Student: The surface this binder covers is a helical face and an adjoining loop, with hydrophobic patches bordered by charged side chains. The target is a DUF4439 domain-containing protein from Actinomycetes.

Its sequence is: MTSPNPGPQPSPTTTTSSRAAEPTSPARPSDGSDGAMFDAIATTQASIYGYGIVSAHSSPEMNSLVSSSMAEHRKRREEALAMLQARSVQAPLPAAGYQLPFEVDNPTDAAKLAVRMEEDSAVAWRAVIEQANNEQDRTFAVSALTECAVTAARWSRVLGAKPITVAFPGGSE

The starting minibinder, 65 residues long, is: EEDVDEDEDDEEIIEKAAKIFERMLLPLLEKRKKGDEDNEEARRNFVRAIRGLDKKFKEWLRKFQ

Predicted complex (target, then binder):
Amino acid sequence: MTSPNPGPQPSPTTTTSSRAAEPTSPARPSDGSDGAMFDAIATTQASIYGYGIVSAHSSPEMNSLVSSSMAEHRKRREEALAMLQARSVQAPLPAAGYQLPFEVDNPTDAAKLAVRMEEDSAVAWRAVIEQANNEQDRTFAVSALTECAVTAARWSRVLGAKPITVAFPGGSE
Amino acid sequence: EEDVDEDEDDEEIIEKAAKIFERMLLPLLEKRKKGDEDNEEARRNFVRAIRGLDKKFKEWLRKFQ
Repeated sequence: MTSPNPGPQPSPTTTTSSRAAEPTSPARPSDGSDGAMFDAIATTQASIYGYGIVSAHSSPEMNSLVSSSMAEHRKRREEALAMLQARSVQAPLPAAGYQLPFEVDNPTDAAKLAVRMEEDSAVAWRAVIEQANNEQDRTFAVSALTECAVTAARWSRVLGAKPITVAFPGGSE
Repeated sequence: EEDVDEDEDDEEIIEKAAKIFERMLLPLLEKRKKGDEDNEEARRNFVRAIRGLDKKFKEWLRKFQ
């Protein structure tokens, strides 16, 4: 007997309330510039959540780096939200939780997660640079990319075993 | 490529790298600012330059991971 072609599978059962609408995250803007900012804010919100996980699994020696890393993302989120609000573009709501890319069970896992989150954030801010249709977004995103790159370096150093022996090349060219 | 100053610790080296990275980005921003927002070739050239610089920084990071 033939197996029917699988039709659309419904999501897990949703509890529906016909009396009240839950707030839903706004739709991603179709404009490329606003859409990229929207995505970068969503990624920033995921990073803030992820730094809670990093904090829980890091040794106390990392408290300052965790704190400063998280604070940078929180500040950046607030500034980016204000930029979208000023032009009447809705930003995404934070999710209640996020799926981690791997299990985090120890301080080494926590540092790997931090590097991954800074790398993902850098990708998102680079996309803003690429899609921006205005100088404000481009300048903001270059600053954000720079900060994410530096924070990735600090967490990468936590994973490294030996001193840094090669300077980043100068920009004279 | 440059060797680090033997007196610098890792944090100083990273801070210096951050300043260099930013200093290399600023002329790219200024050049893009002068261009027409609708100029697709200027946009592509800017994006290529940003990606190239970002790649250089990431390659540097791999040297101490």

How do they meet?

Tutor: Two binder helices lie across target residues I129, V142, A153, I164 and F168, while binder carboxylates pair with the target's R126, R138, R154 and R157. All structures and binding changes here are computed from modelled interfaces, not measured.

Student: With the starting design as the baseline, is the K33E, I50Y mutant tighter or looser?

Tutor: Far looser, by prediction. Binder K33 originally rests against target E135, and binder I50 against target I129, but the mutant cannot be placed reliably. Tyrosine may be too bulky there, though the two effects are not separated.

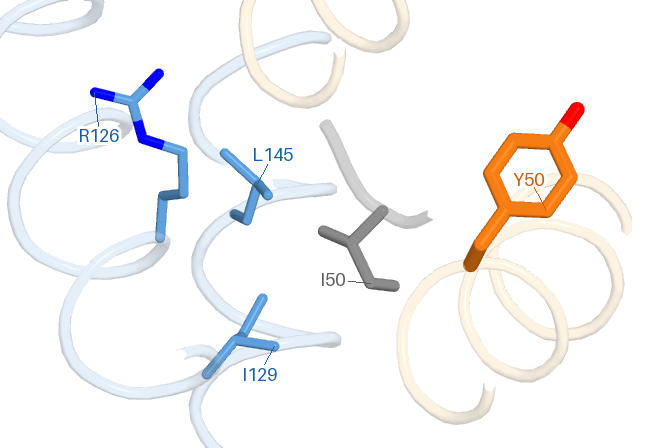
Binder I50Y is shown with the old side chain gray, the new one orange, and target R126, I129 and L145 blue. The close-ups each come from a single predicted structure, whose polar contacts are dashed; the text goes by what most predictions agree on, which may be fewer bonds.

Student: Do E2F and L61Y make the binder less sticky?

Tutor: Yes, predicted binding falls sharply. Binder E2 makes a backbone hydrogen bond with target A167, and L61, in the binder's second helix, sits on target A152 and A153. A ring might not fit against those alanines, but there is no dependable mutant complex to check.

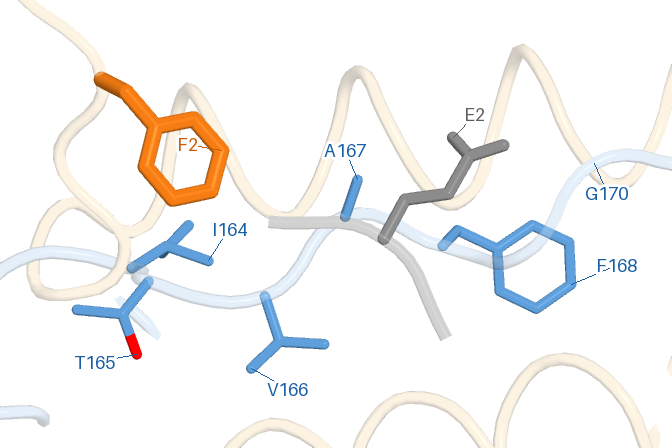
E2F is overlaid on the earlier pose beside target V166, A167 and F168.

Student: Should I prioritize K33D?

Tutor: Yes, predicted binding rises, and this becomes the baseline. Aspartate, in the binder's first helix, keeps lysine's contact with target E135 and adds a salt bridge to target R138. That pairing apparently outweighs repulsion from E135.

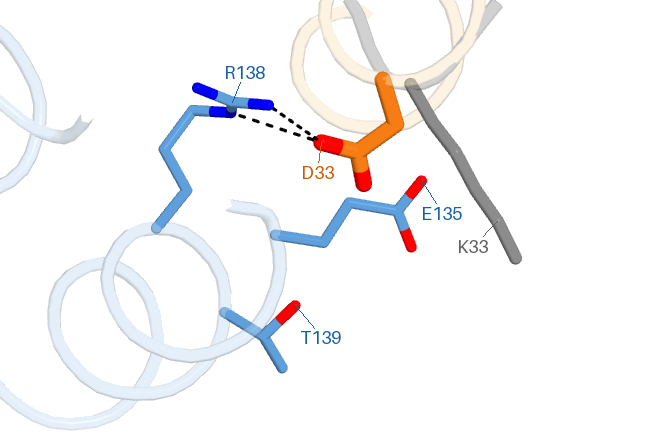
K33D appears with target E135, R138 and T139.

Student: Is I14F tighter or looser than that baseline?

Tutor: Much looser in the model. Binder I14 fits against target A153, R154 and I164. Phenylalanine trades I164 for target V150, the binder shifts, and its F21 loses target A149 and F168. The larger ring seems to displace neighbouring packing.

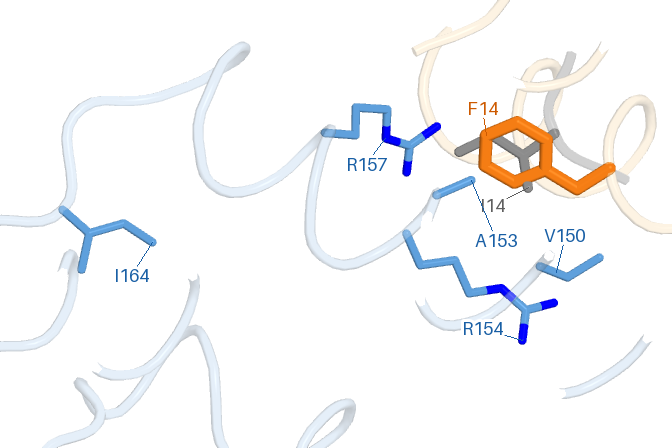
I14F appears among target V150, A153, R154 and I164.

Student: Does R43H reduce stickiness?

Tutor: Yes, it is predicted to. Binder R43, in the second helix, only grazes target E130 and Q131, whereas histidine lies against E130 and hydrogen bonds to its backbone. However, binder F21 loses target A149 and binder I50 loses target R126, which may cost more than the new bond provides.

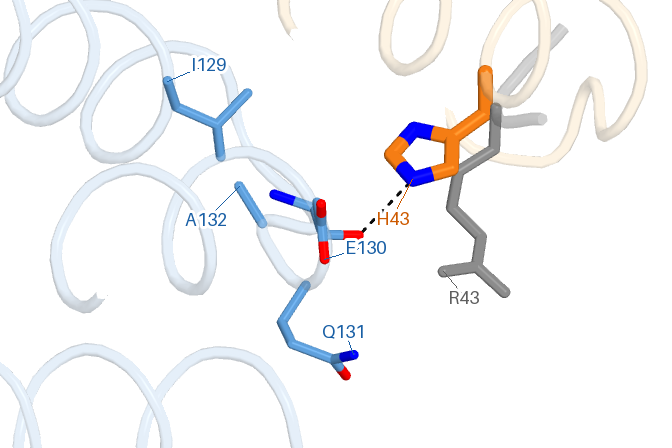
R43H is drawn near target E130 and Q131.

Student: Is I14F with F64Y worth prioritizing?

Tutor: No, expected binding drops steeply. Binder I14 and F64 converge from different helices on target A153 and I164, and the mutant has no trustworthy placement. Crowding is plausible, but I14F is already damaging alone, so tyrosine's share is unknown.

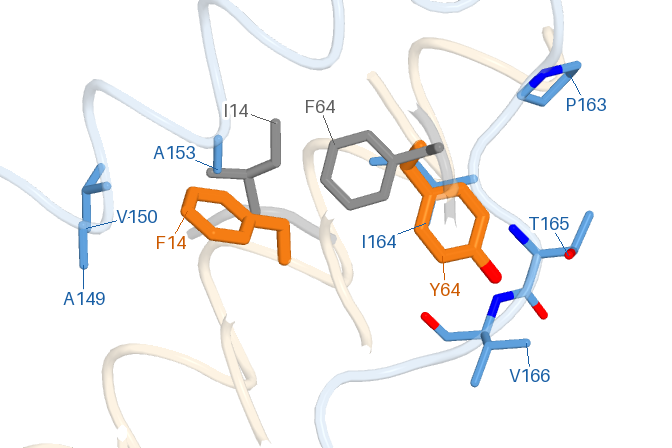
I14F and F64Y are overlaid on the earlier pose near target V150, A153 and I164.

Student: Do A18G and L29V tighten or loosen binding?

Tutor: They tighten predicted binding greatly, and both join K33D in the baseline. Binder A18 touches target V150, which glycine merely brushes. Valine keeps leucine's contacts with target R138 and V142 but releases T139. Binder E22, L26 and R51 gain packing against target T146, V142 and E130 respectively, although binder F46 loses R138. Smaller side chains may let the first helix settle better, but neither mutation can be credited alone.

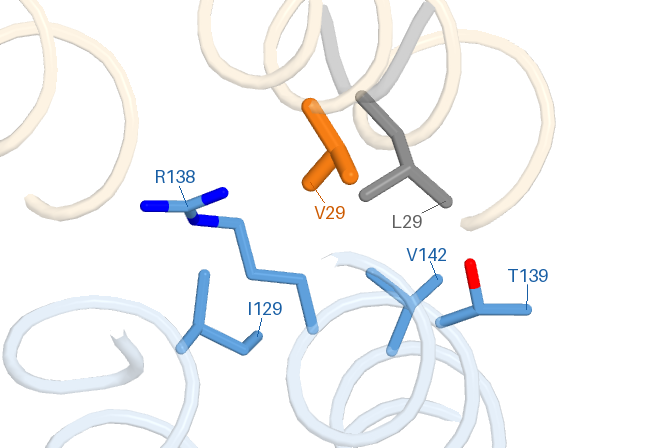
L29V appears beside target R138, T139 and V142.

Student: Is the I50F, F64Y mutant less sticky?

Tutor: Yes, far less, as modelled. Binder I50 lies against target R126 and I129, and binder F64 against target A153, S156, R157 and I164. No convincing complex emerges with both enlarged, perhaps because at least one site lacks room.

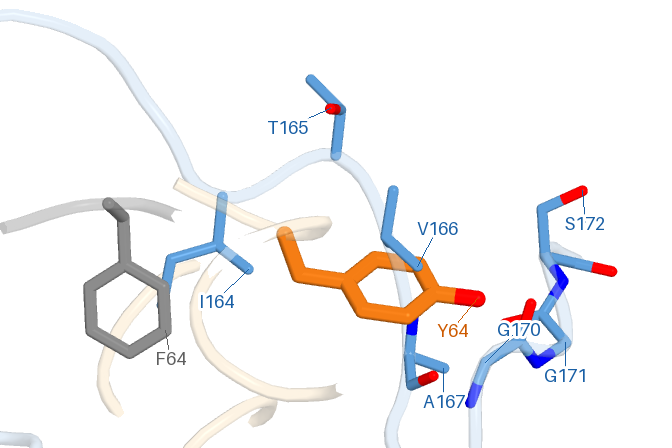
F64Y is overlaid on the earlier pose near target I164, T165 and V166.

Student: Should D10A with I14F get priority?

Tutor: No, computed binding falls. Binder D10 touches target R157, P163 and I164 and hydrogen bonds to the I164 backbone; alanine retains only R157. Phenylalanine again exchanges target I164 for V150, while binder A17 and F21 lose target F168. The first helix seems to lose much of its hold on the target loop.

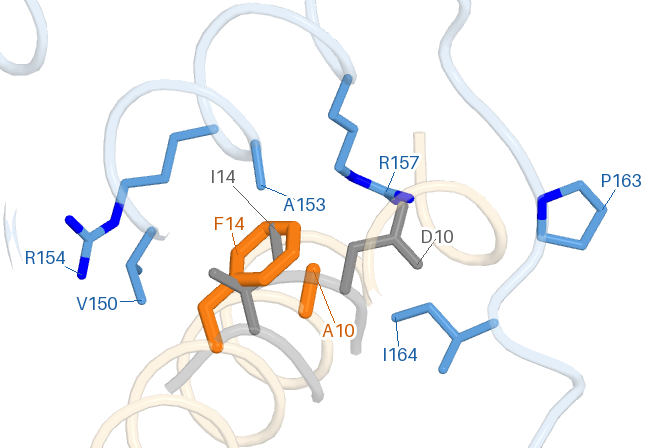
D10A and I14F appear with target V150, R157, P163 and I164.

Student: Is F46I with F57H tighter or looser?

Tutor: Far looser, the prediction says. In the binder's second helix, F46 covers target I129, and F57 meets target A149 and F168. The mutant's position is uncertain, but shrinking one side chain and making the other polar probably weakens hydrophobic packing.

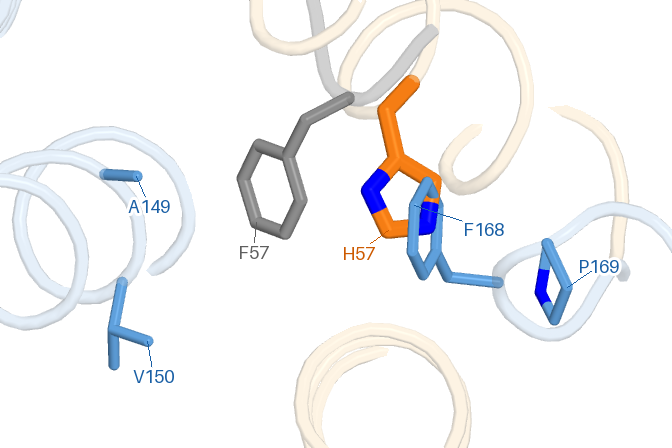
F57H is overlaid on the earlier pose beside target A149 and F168.

Student: Does E37M cost any stickiness?

Tutor: No, it is predicted to be about equally sticky, so the baseline stays. E37, in the binder's connecting loop, touches target N133 and forms a salt bridge with R138. Methionine simply leans on R138, while binder E2 and V4 gain backbone hydrogen bonds to the target loop, possibly compensating.

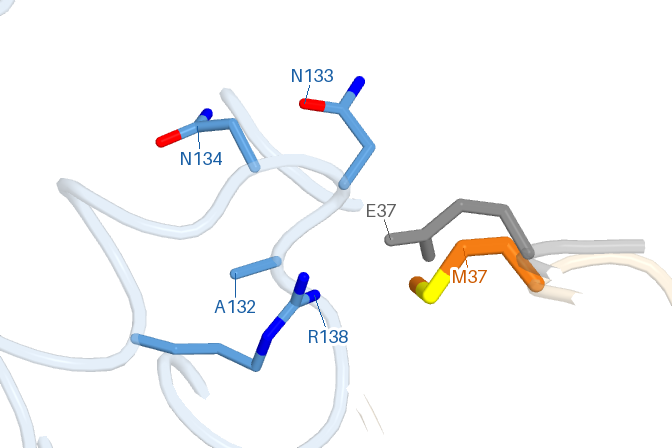
E37M is drawn with target N133 and R138.

Student: Should I prioritize R43H with D54Y?

Tutor: There is no particular reason to; predicted binding is about unchanged, and neither is kept. Binder residue 43 goes from no lasting contact to grazing target E130. Tyrosine gives up binder D54's salt bridge with target R126 but lies against target A122, R126 and L145. Packing may substitute for charge pairing here.

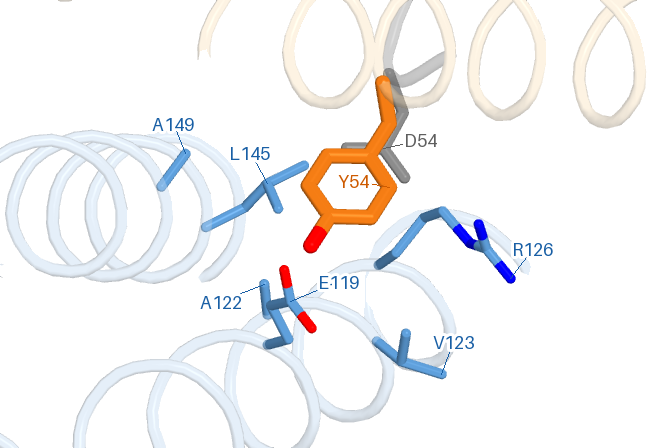
D54Y appears among target A122, R126 and L145.

Student: Would E22K with L25G bind more tightly or more loosely?

Tutor: Much more loosely, by prediction. Binder E22 contacts target T146, and binder L25 covers target V142 and L145. The mutant finds no reliable docking position. Glycine removes a hydrophobic side chain and can destabilize a helix, though the charge reversal may also matter.

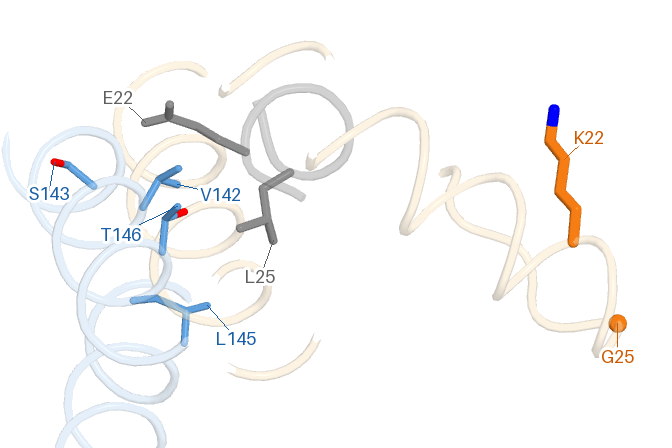
E22K and L25G are overlaid on the earlier pose near target V142, L145 and T146.

Student: Do D10P and E22D leave the binder less sticky?

Tutor: Yes, far less in the model. Aspartate keeps binder E22's contact with target T146 and adds a hydrogen bond. Proline keeps only target R157, losing binder D10's bond to the target I164 backbone, and binder I13 and I14 also leave I164. Losing that anchor, perhaps through helix distortion, is a plausible cause.

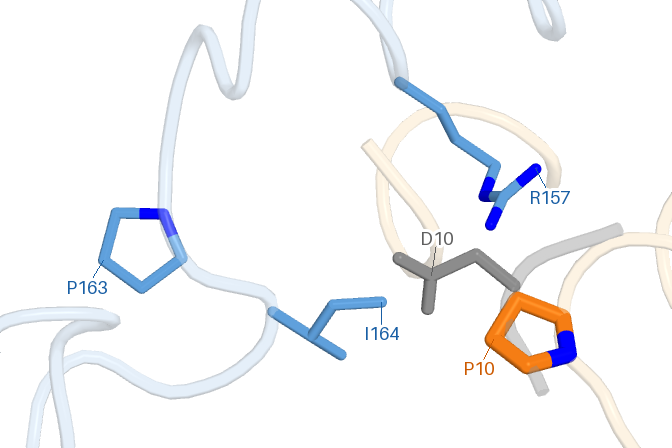
D10P is shown with target R157, P163 and I164.

Student: Does D10A with E37M deserve priority?

Tutor: No, predicted binding falls a long way. The binder shifts, and neither new side chain holds a contact, so the hydrogen bond to target I164 and a salt bridge to target R138 disappear. Since E37M alone is about neutral, suspicion falls on D10A or the combination.

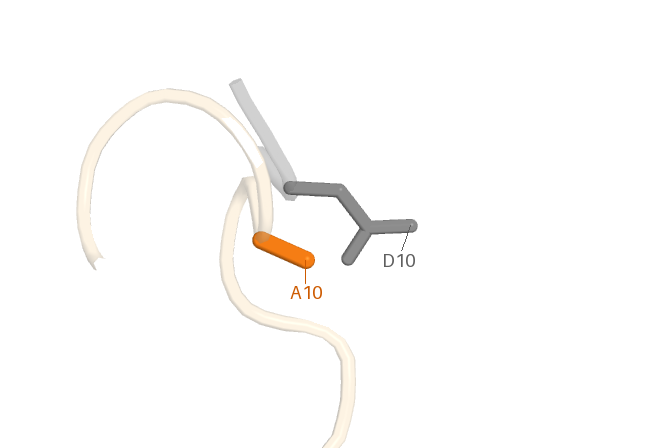
D10A is shown with the old binder overlaid on the new pose and no target residue close enough to draw.

Student: Is the D54N, K58R mutant tighter or looser?

Tutor: Far looser, as computed. Binder D54 pairs with target R126, while binder K58 puts a like charge nearby. Neither replacement keeps a lasting contact, and binder D10 loses its hydrogen bond to target I164. Removing the acid may hurt when, unlike with tyrosine, no packing replaces it, but arginine could contribute too.

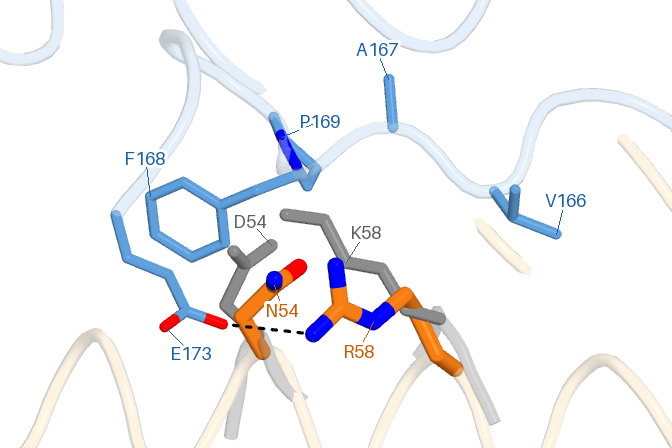
D54N and K58R appear near target V166, F168 and E173, with the old binder overlaid on the new pose.

Student: Does stickiness fall with I20D and F46I?

Tutor: Yes, the predicted loss is large. Binder I20 rests on target F168 and P169, whereas aspartate only skims F168 and G171. Binder residue 46 loses target I129, and binder E37 loses its salt bridge to target R138. A carboxylate probably suits that nonpolar loop patch poorly, and isoleucine may lack phenylalanine's reach.

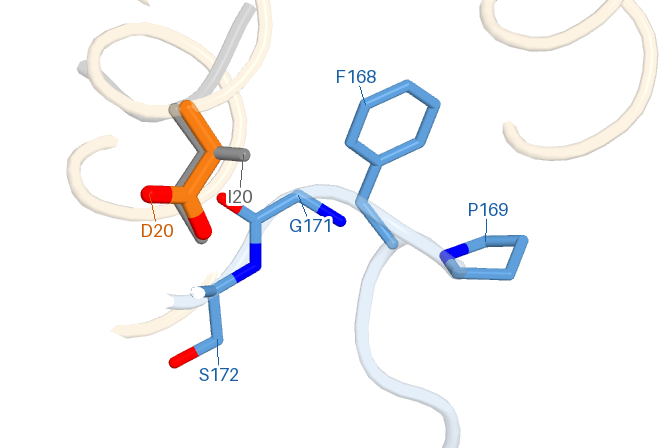
I20D is drawn beside target F168, P169 and G171.

Student: Should I prioritize E40P?

Tutor: Not particularly; expected binding stays about level, and the baseline stands. Neither side chain makes a lasting target contact. The position is near the start of the binder's second helix, where proline is often tolerated.

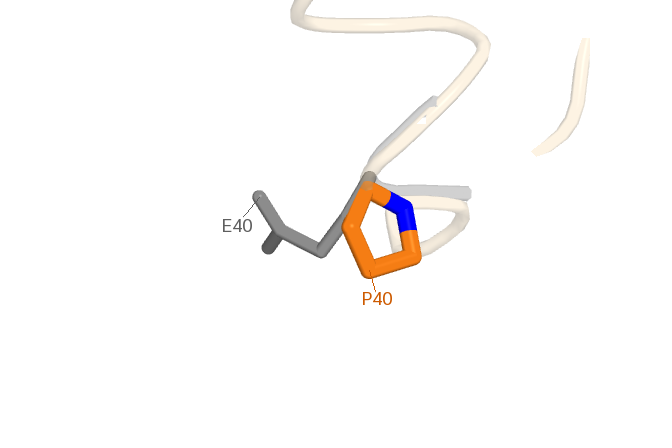
E40P is shown with no target residue near enough to draw.

Student: Which design is best overall?

Tutor: The one carrying A18G, L29V and K33D, predicted to bind far better than the start, with a confidently modelled interface.

Its sequence is: EEDVDEDEDDEEIIEKAGKIFERMLLPLVEKRDKGDEDNEEARRNFVRAIRGLDKKFKEWLRKFQ

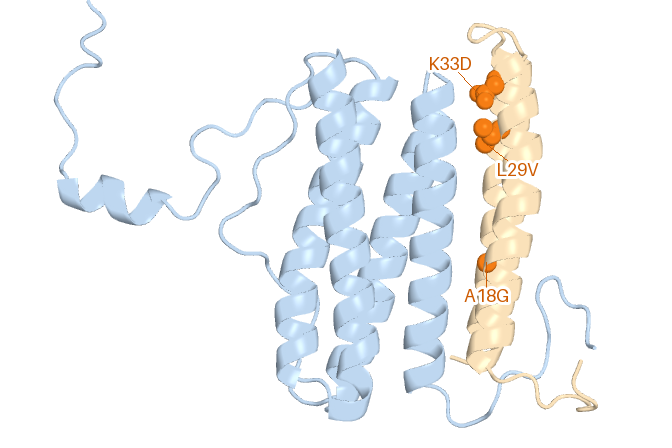
The final complex shows the target pale blue, the binder pale orange and the changed side chains as orange spheres.

Student: What does this target want from a binder?

Tutor: The predictions favor closely fitted hydrophobic packing: binder I13, I14 and F64 around target I164; binder I20, F21, F57 and W60 around target F168; binder L25, L26 and V29 on target V142; and binder F46 and I50 on target I129. They also favor the smaller pair G18 and V29 in the binder's first helix.

Around that core, they favor acids: binder D33 by target R138, and binder D10 bonding to the target I164 backbone. Binder E37 and D54 also pair with arginines, though side chains that pack there appear tolerable.

They argue against phenylalanine at binder position 14 and, on its own, histidine at 43. From paired mutations, with less certain blame, they also discourage larger rings at binder positions 50, 61 and 64, smaller or polar residues at 20, 25, 46 and 57, and giving up D10.